An arginine beside a greasy patch is the most distinctive feature of this site. It belongs to a cyclin N-terminal domain-containing protein from the fungal order Zoopagales, and the sequence shown may be one domain of it. The binder was a nanobody. Every structure and every binding effect described here was computed by a model, and none was measured at the bench.

Target sequence: MTLSKIRSLKSRLLNFGIAQDLELSTIALSYVYFEKLVLARMINKANRRLVAGVCLLLAVKVNERKERRVPQVTAKQLREREFSIYATLGFNLYISPREFMPHLERIFAQLGRSFAKQCYMSLSDRPIYAHLGYRPP

Starting nanobody: EVQLVESGGGVVQPGGSLRLSCVASRISISNSLMAWYRQTPGNQRDWLATILPDGTTYYADSVKGRFTVSRDNAKNTVYLQMNSLRPEDTALYYCRDRFEGYWGQGTLVTVSS

Folding the sequences together gives this model.
Amino acid sequence: MTLSKIRSLKSRLLNFGIAQDLELSTIALSYVYFEKLVLARMINKANRRLVAGVCLLLAVKVNERKERRVPQVTAKQLREREFSIYATLGFNLYISPREFMPHLERIFAQLGRSFAKQCYMSLSDRPIYAHLGYRPP
Amino acid sequence: EVQLVESGGGVVQPGGSLRLSCVASRISISNSLMAWYRQTPGNQRDWLATILPDGTTYYADSVKGRFTVSRDNAKNTVYLQMNSLRPEDTALYYCRDRFEGYWGQGTLVTVSS
């Protein structure tokens, strides 16, 4: 998986997420999940778009405050793959702020805004950081 | 403290038009990802439109072609031009800064025959 292909998929996820009114932090989480799967060598040319879609689905489930309407683009294949990807992530969708924040900062920069420290204050409103327990390693 | 104040709501007949305004303080809308939403009683807020710092716009399918989001950086104001209004457009309308998640207080639009 080349760096340019990773960037292309991330741009697609960003555009899709904005068009679906997802929180920018949801999109950043999907980037972290996707990169972990690249490092686990689970991504190839045949599956990369499907895997990216499942990464976004998982991020929506943990980070969107309420039932977020995602278009009926979620196929049976996405739902069937969801558990295996969750298992590969070690059944832990929590991402520490230290690991997460660089991705959010890059998204802000891509959208034309310097990341301000007060943006960190909104993370406590996210379900994953306010309501989900942190699992010990 | 960031404040977003919506205005321009009112009562209008079907087929009519309104322009909503959202005046921001303590943030610059030129550097913000601004969006409009609406809510009816007992329902979730529905997203309508987003405007990016570079001027790119996105619209929900339910309002494409009827609503236009725009901004005036000098007035630190975001607008929602609503045309061809329908009774189902009756709602409380909110603006939001999507970078930090601030909401306005809302302005009521009533479309009635």

Numbering ran sequentially along each chain, not by an antibody scheme.

The arginine was the target's Arg113. Close to it lay the target's Leu24, Phe108 and Leu111, which the binder's Phe99, in CDR3, covered along with Arg113 itself. Beside Phe99, the binder's Glu100 formed a salt bridge with Arg113 and packed on the target's Gln118 and Cys119. Elsewhere the target was acidic: the binder's Arg96 paired with Glu23, and its Arg98 and Tyr37 both engaged Asp21. The binder's Trp47 and Tyr58 rested on the target's Ala19, with Tyr58 also touching Ile18.

## Mutant 1: R98K

The likely effect of R98K was that binding got much stronger. Residue 98 sits in CDR3, facing the target's Asp21 and Leu22. Arg98 had made a salt bridge with Asp21, packed against it, and hydrogen-bonded to the backbone of Leu22. Lys98 kept the salt bridge and the backbone hydrogen bond but lost the packing. The positive charge that suits Asp21 was therefore preserved in a slimmer side chain. The contacts did not explain why the predicted gain was so large. Lys98 entered the parent sequence.

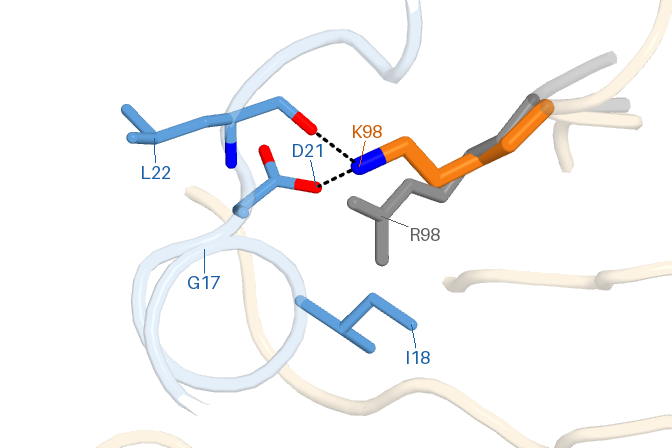
R98K, with the old arginine in gray, the new lysine in orange, and the target's Gly17, Ile18, Asp21 and Leu22 in blue. Each close-up shows one of several predicted models, with close polar atoms joined by dashes; a bond that most other predictions lack is treated as absent in the text.

## Mutant 2: S32Y

Entry: replacement S32Y; predicted standing against the parent sequence: about level with it. Ser32, in CDR1, had hydrogen-bonded to the target's Arg113. Tyr32 kept that bond and added packing on the same arginine, while the binder's Lys98 lost its hydrogen bond to the backbone of Leu22. The gain at one end and the loss at the other may have offset each other. The parent sequence kept Ser32.

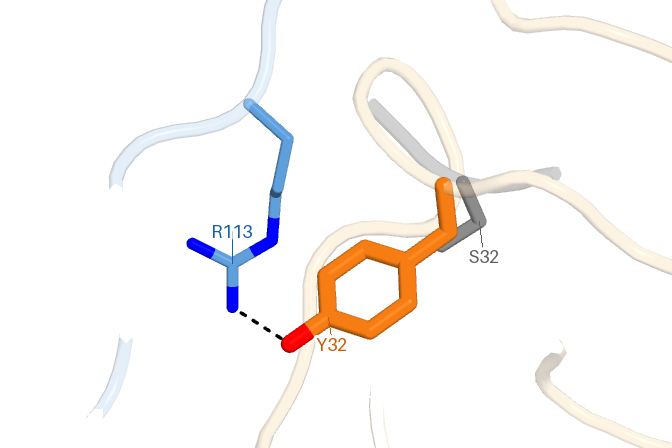
S32Y beside the target's Arg113.

## Mutant 3: F99Q

Predicted affinity for the target after F99Q: greatly reduced. Phe99, in CDR3, had lain against the target's Leu24, Phe108, Leu111 and Arg113. The model could not place Gln99 with any confidence, so no contact could be credited to it. Glutamine is polar and lacks an aromatic ring, which probably made it a poor replacement on a largely greasy surface. Phe99 stayed in the parent sequence.

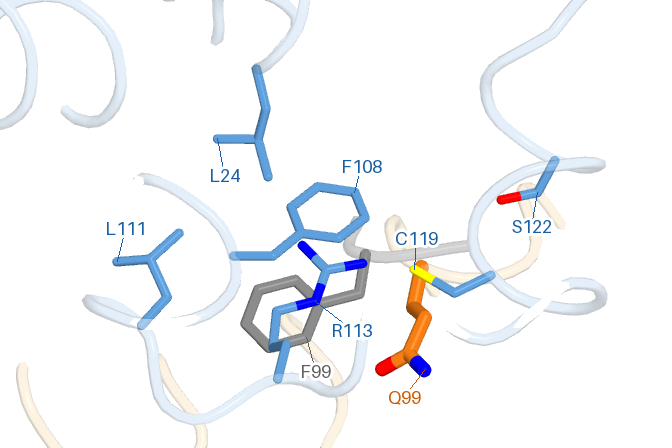
F99Q among the target's Leu24, Phe108, Leu111, Arg113, Cys119 and Ser122.

## Mutant 4: F99Q + G101D

The model suggested that F99Q + G101D left affinity for the target far lower than before. This time Gln99 was placed, packing on the target's Phe108 and Arg113, but the contacts Phe99 had made with Leu24 and Leu111 were gone. At position 101, also in CDR3, neither the old glycine nor the new aspartate held a steady contact with the target. F99Q alone had already been predicted to be far worse against this same parent sequence, and adding G101D did not rescue it. What G101D did by itself could not be told. The parent sequence was unchanged.

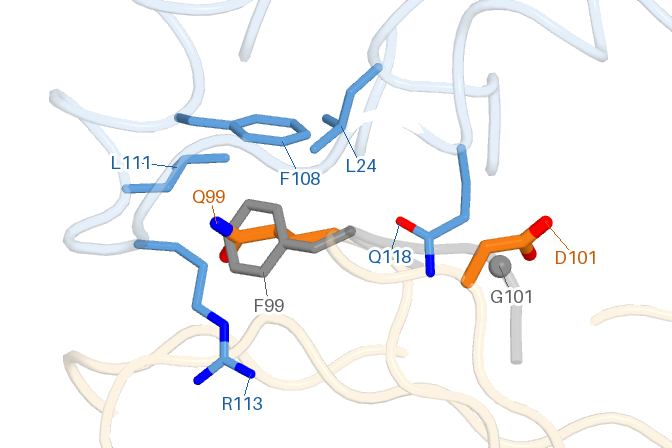
F99Q + G101D, drawn with the target's Leu24, Phe108, Leu111, Arg113 and Gln118.

## Mutant 5: G101N + Y102S

Predicted binding of the target by this binder after G101N + Y102S improved. Both positions are in CDR3. Gly101, with no side chain to offer, had made no steady contact. Asn101 packed on the target's Ser122 and hydrogen-bonded to Asp125. Tyr102 had only grazed the target's Gln118, and Ser102 made no lasting contact at all. The new polar contacts of Asn101 may account for the gain, but the replacements came together, so neither could be given the credit. Asn101 and Ser102 joined Lys98 in the parent sequence.

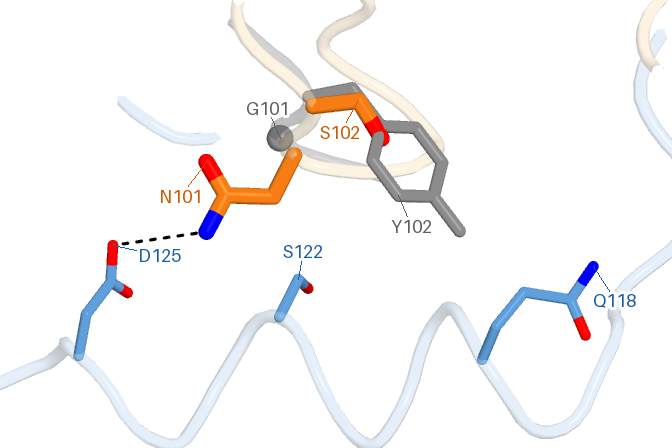
G101N + Y102S near the target's Gln118, Ser122 and Asp125.

## Mutant 6: S32Y

The likely effect of S32Y in this new parent sequence was that binding got weaker. Ser32 now only skimmed the target's Arg113, without the hydrogen bond seen at the start. Tyr32 packed on that arginine, so it touched the target more than serine had, yet the prediction went the other way. The contacts did not explain this. The same replacement had been about neutral before Asn101 and Ser102 were present, so its effect seemed to depend on the surrounding sequence. Ser32 was retained.

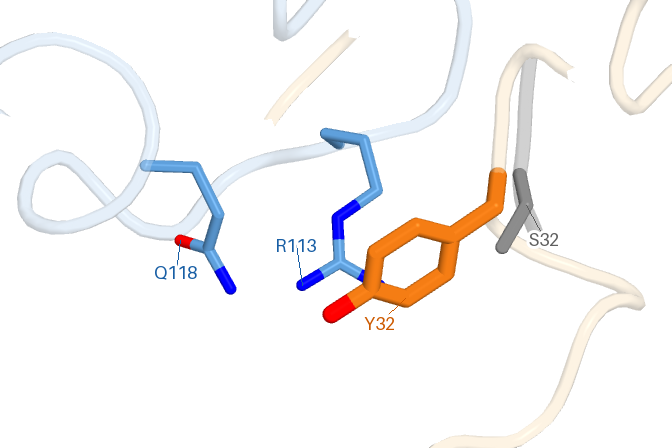
S32Y with the target's Arg113 and Gln118.

## Mutant 7: F99Q

Entry: replacement F99Q; predicted standing against the parent sequence: far below it. Gln99 packed only on the target's Arg113, whereas Phe99 had also covered Leu24, Phe108 and Leu111. Glutamine could lie along the arginine but, being polar, probably gave the greasy neighbors little. The large predicted loss seen in the earlier parent sequence thus recurred with Asn101 and Ser102 in place. Phe99 stayed.

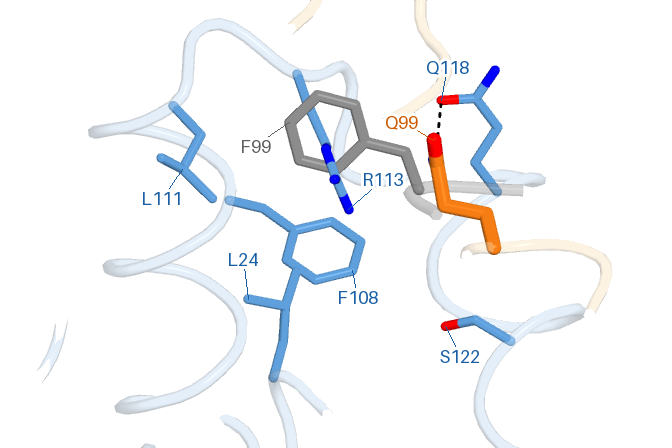
F99Q with the target's Leu24, Phe108, Leu111, Arg113, Gln118 and Ser122.

## Mutant 8: S32Y + F99Q

Predicted affinity for the target after S32Y + F99Q: greatly reduced. Tyr32 found no steady contact, and Gln99 kept only Phe108 of the target residues Phe99 had covered. The binder's Glu100 also lost its salt bridge with Arg113. One contact appeared, a hydrogen bond from the binder's Tyr58 to the target's Asn15, but it did not make up for the rest. F99Q alone had been predicted to be far worse, and S32Y alone worse, so the pair gave no sign that either replacement repaired the other. The parent sequence stood.

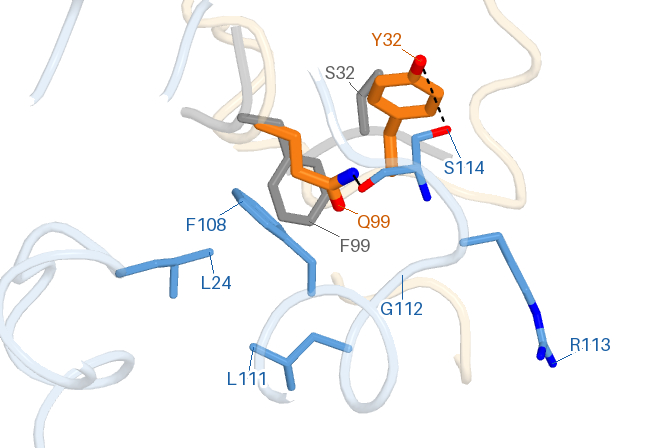
S32Y + F99Q, drawn with the target's Leu24, Phe108, Leu111, Gly112, Arg113 and Ser114.

## Mutant 9: F99N

The model suggested that F99N left affinity for the target far lower than before. Asn99 traded the packing of Phe99 on Leu24, Phe108, Leu111 and Arg113 for a hydrogen bond to Arg113. The binder's Tyr58 gained a hydrogen bond to the target's Asn15, while Glu100 lost its salt bridge with Arg113. Asparagine is small and polar, so it probably could not replace the greasy surface of the ring. Phe99 was kept.

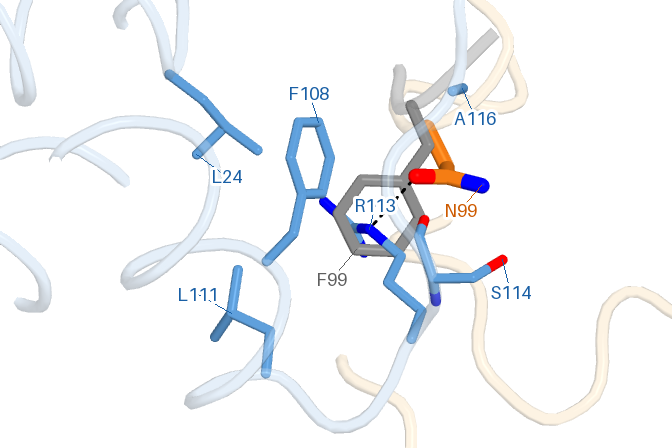
F99N near the target's Leu24, Phe108, Leu111, Arg113, Ser114 and Ala116.

## Mutant 10: F99D

Predicted binding of the target by this binder after F99D deteriorated badly. Asp99 formed a salt bridge with the target's Arg113, an apparently sensible match of charges, but all the packing of Phe99 was gone. The binder's Glu100 lost its own salt bridge with the same arginine, Lys98 lost its hydrogen bond to the backbone of Leu22, and Leu52 came away from Ile18. In return, the binder's Leu33 and Pro53 packed on Arg113, and Tyr58 hydrogen-bonded to Asn15. A charged side chain next to leucines and a phenylalanine was probably a poor trade, even with arginine in reach. The parent sequence did not change.

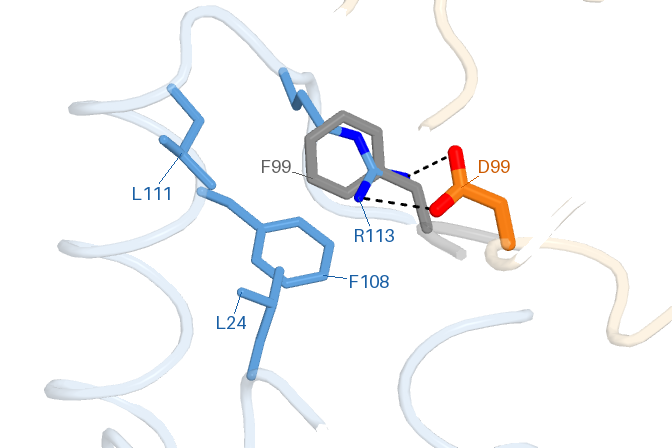
F99D with the target's Leu24, Phe108, Leu111 and Arg113.

## Mutant 11: N101S

The likely effect of N101S was that binding got weaker. Asn101 had packed on the target's Ser122 and hydrogen-bonded to Asp125. Ser101 lost both and merely brushed the target's Glu23. The binder's Asp97 gained a salt bridge with Arg113, which did not offset the change. Serine is shorter than asparagine, and that probably left it unable to keep the same contacts. Asn101 remained.

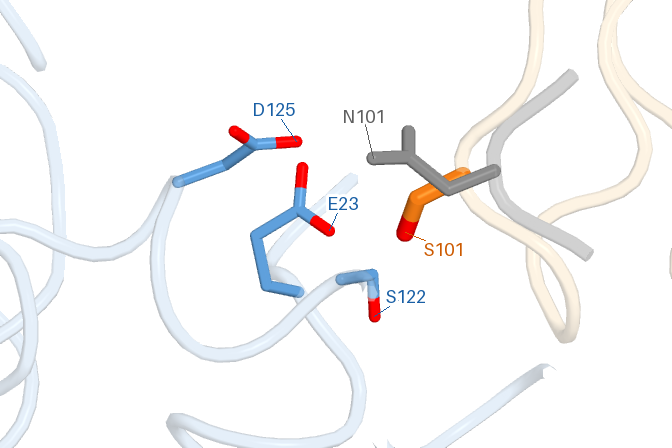
N101S beside the target's Glu23, Ser122 and Asp125.

## Mutant 12: F99L

Entry: replacement F99L; predicted standing against the parent sequence: below it. Leu99 still packed on the target's Phe108 and Arg113 but lost Leu24 and Leu111. The predicted loss was plain, not large as it had been with glutamine, asparagine or aspartate. Leucine is greasy like phenylalanine but smaller and not aromatic, which may be why it served only in part. Phe99 held its place.

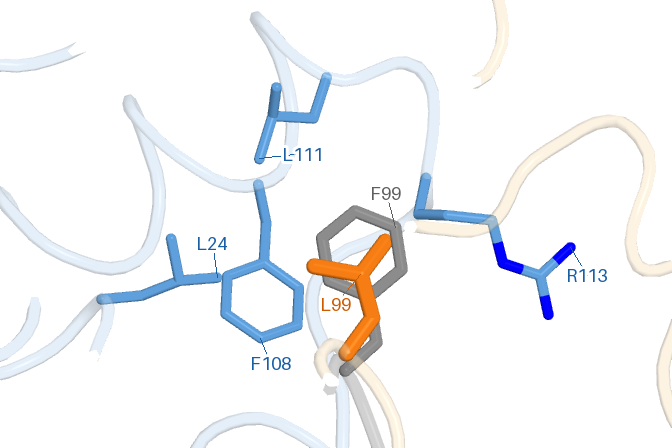
F99L among the target's Leu24, Phe108, Leu111 and Arg113.

## Mutant 13: E100I + N101D

Predicted affinity for the target after E100I + N101D: reduced. Glu100 had made a salt bridge with the target's Arg113, and a hydrogen bond and packing with Gln118. Ile100 gave up the polar contacts and packed on Gln118 and Cys119. Asp101 still packed on Ser122, but the hydrogen bond to Asp125 was gone, leaving like charges close together. The binder's Asp97 picked up a salt bridge with Arg113. Repulsion between Asp101 and Asp125 may have hurt, though this mutant alone could not separate the replacements. Neither was carried forward.

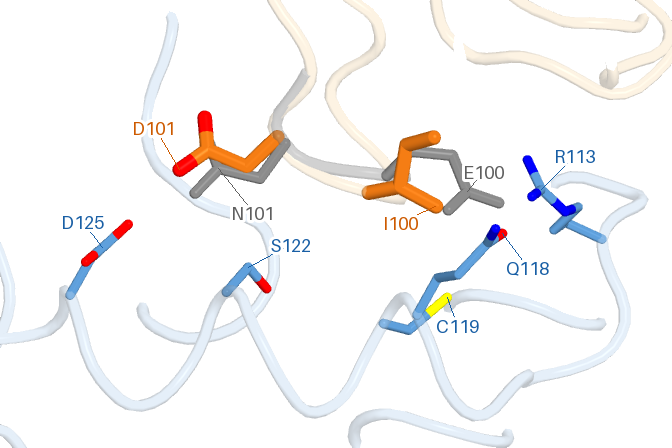
E100I + N101D with the target's Arg113, Gln118, Cys119, Ser122 and Asp125.

## Mutant 14: F99W

The model suggested that F99W left affinity for the target far lower than before. Trp99 packed on the same target residues as Phe99 had, namely Leu24, Phe108, Leu111 and Arg113, and the binder's Tyr58 gained a hydrogen bond to Asn15. Nothing in those contacts explained the drop. Tryptophan is larger than phenylalanine, so it may simply have fitted less well. The parent sequence kept Phe99.

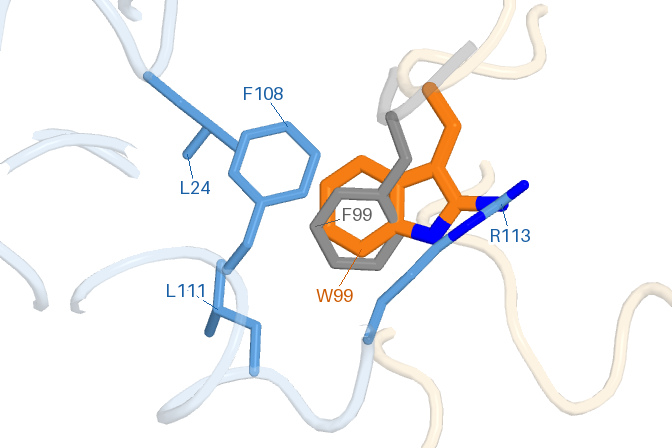
F99W against the target's Leu24, Phe108, Leu111 and Arg113.

## Mutant 15: S32Y + N101D

Predicted binding of the target by this binder after S32Y + N101D deteriorated. Tyr32 hydrogen-bonded to the target's Arg113 and packed on it, where Ser32 had only skimmed it. Asp101 held no steady contact, so the packing on Ser122 and the hydrogen bond to Asp125 were both lost. A negative side chain facing the target's Asp125 was probably unhelpful. S32Y had been predicted to weaken binding by itself, however, so the blame could not be divided. Ser32 and Asn101 stayed.

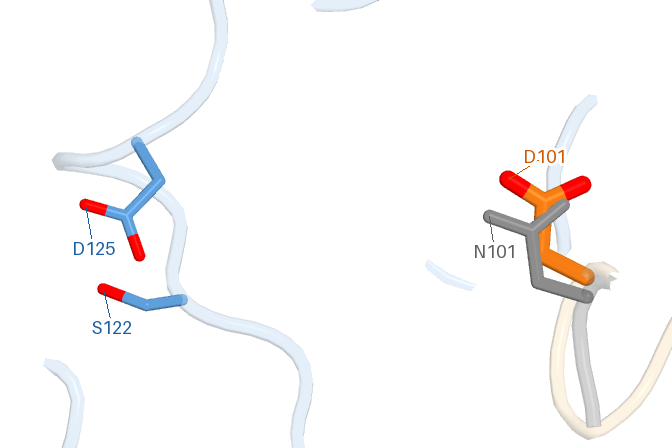
The N101D part of this mutant, with the target's Ser122 and Asp125.

## Mutant 16: E100I

The likely effect of E100I was that binding got stronger. Ile100 kept the packing on the target's Gln118 but gave up the salt bridge with Arg113 and the hydrogen bond to Gln118 that Glu100 had made. On contacts alone this looked like a loss, so they did not explain the result; a greasy side chain may simply suit this spot better than a charged one. The comparison also clarified E100I + N101D, which had been judged worse against the same parent sequence: with Ile100 present, it was the added N101D that was predicted to do harm. Ile100 entered the parent sequence.

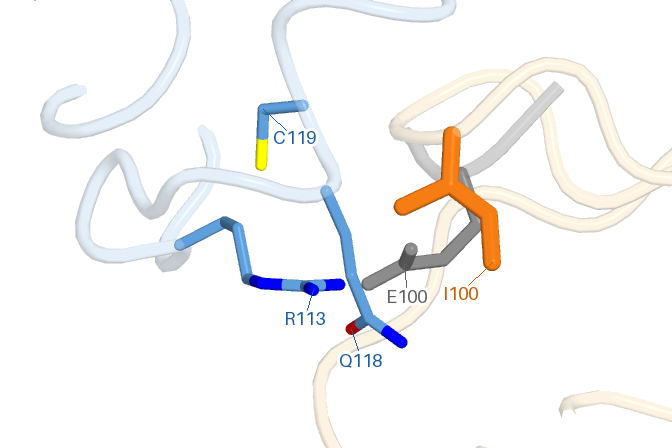
E100I with the target's Arg113, Gln118 and Cys119.

## Mutant 17: F99N

Entry: replacement F99N; predicted standing against the parent sequence: far below it. With Ile100 alongside, Asn99 packed only on the target's Phe108, losing Leu24, Leu111 and Arg113. The binder's Leu33 gained packing on Leu111, and its Asn31 packed on Arg113 but lost the hydrogen bond its backbone had made there. As before, a small polar side chain probably could not stand in for the phenylalanine. Phe99 was retained.

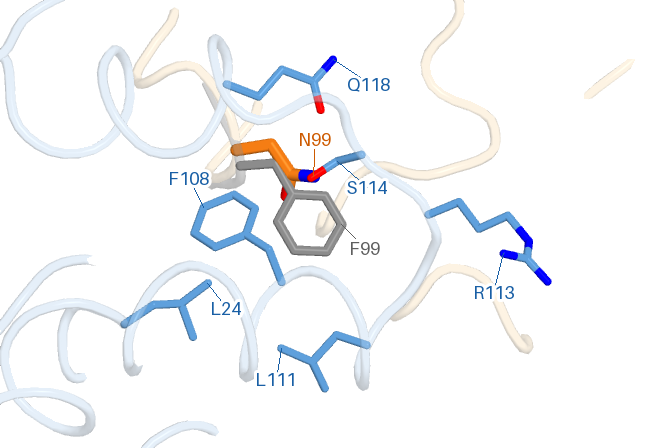
F99N with the target's Leu24, Phe108, Leu111, Arg113, Ser114 and Gln118.

## Mutant 18: F99Y

Predicted affinity for the target after F99Y: greatly reduced. Tyr99 packed on Leu24, Phe108, Leu111 and Arg113, just as Phe99 had, and added a hydrogen bond to the backbone of Leu111. The listed contacts therefore gave no reason for the loss. Tyrosine differs from phenylalanine by one hydroxyl group, and that extra polar bulk may have been unwelcome in a greasy setting. The parent sequence kept Phe99.

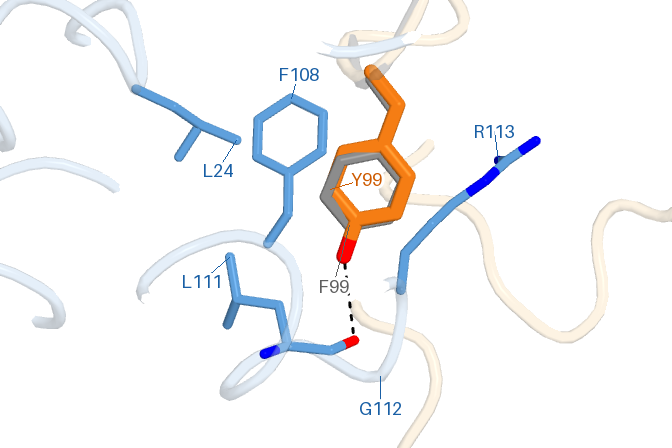
F99Y among the target's Leu24, Phe108, Leu111, Gly112 and Arg113.

## The final design

The best design overall carried R98K + E100I + G101N + Y102S and was predicted to bind far better than the starting nanobody.

Final nanobody: EVQLVESGGGVVQPGGSLRLSCVASRISISNSLMAWYRQTPGNQRDWLATILPDGTTYYADSVKGRFTVSRDNAKNTVYLQMNSLRPEDTALYYCRDKFINSWGQGTLVTVSS

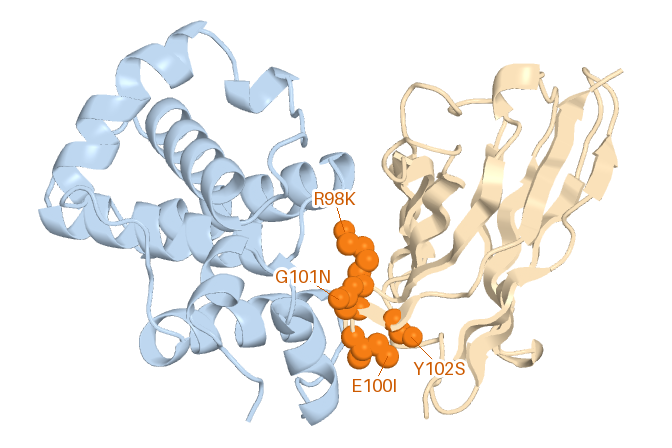
The whole final complex, with the target in pale blue, the binder in pale orange, and the side chains that differ from the start as orange spheres.

## What this target wants from a binder

The predictions favor a binder whose CDR3 carries most of the interface, with phenylalanine at position 99 set against the target's Leu24, Phe108, Leu111 and Arg113. Every replacement tried there was predicted to weaken binding. Leucine cost least; glutamine, asparagine, aspartate, tryptophan and tyrosine all cost much more. Polar contacts with Arg113 did not make up for lost greasy packing, and keeping the same neighbors was no guarantee either, as tryptophan and tyrosine showed.

At position 98, the predictions favor a positive side chain for the target's Asp21, with lysine well ahead of arginine. At position 100, they favor greasy isoleucine over glutamate, despite the lost salt bridge. At position 101, asparagine is preferred, reaching the target's Asp125. Serine there was predicted to be worse, and so was aspartate when added beside Ile100, so a negative charge facing Asp125 is best avoided. Asparagine's advantage over the original glycine was seen only together with Y102S, which leaves the share of each open.

At position 32, the predictions favor leaving serine alone: tyrosine was neutral at first and unfavorable later, even when it touched Arg113 more. The binder's Arg96, Tyr37, Trp47 and Tyr58 also held modelled contacts, with Glu23, Asp21, Ala19 and Ile18 among their partners, but none of them was varied, so their importance remains untested. The broader lesson is that a longer list of contacts did not reliably mean stronger predicted binding; the fit and character of each side chain seemed to matter as well.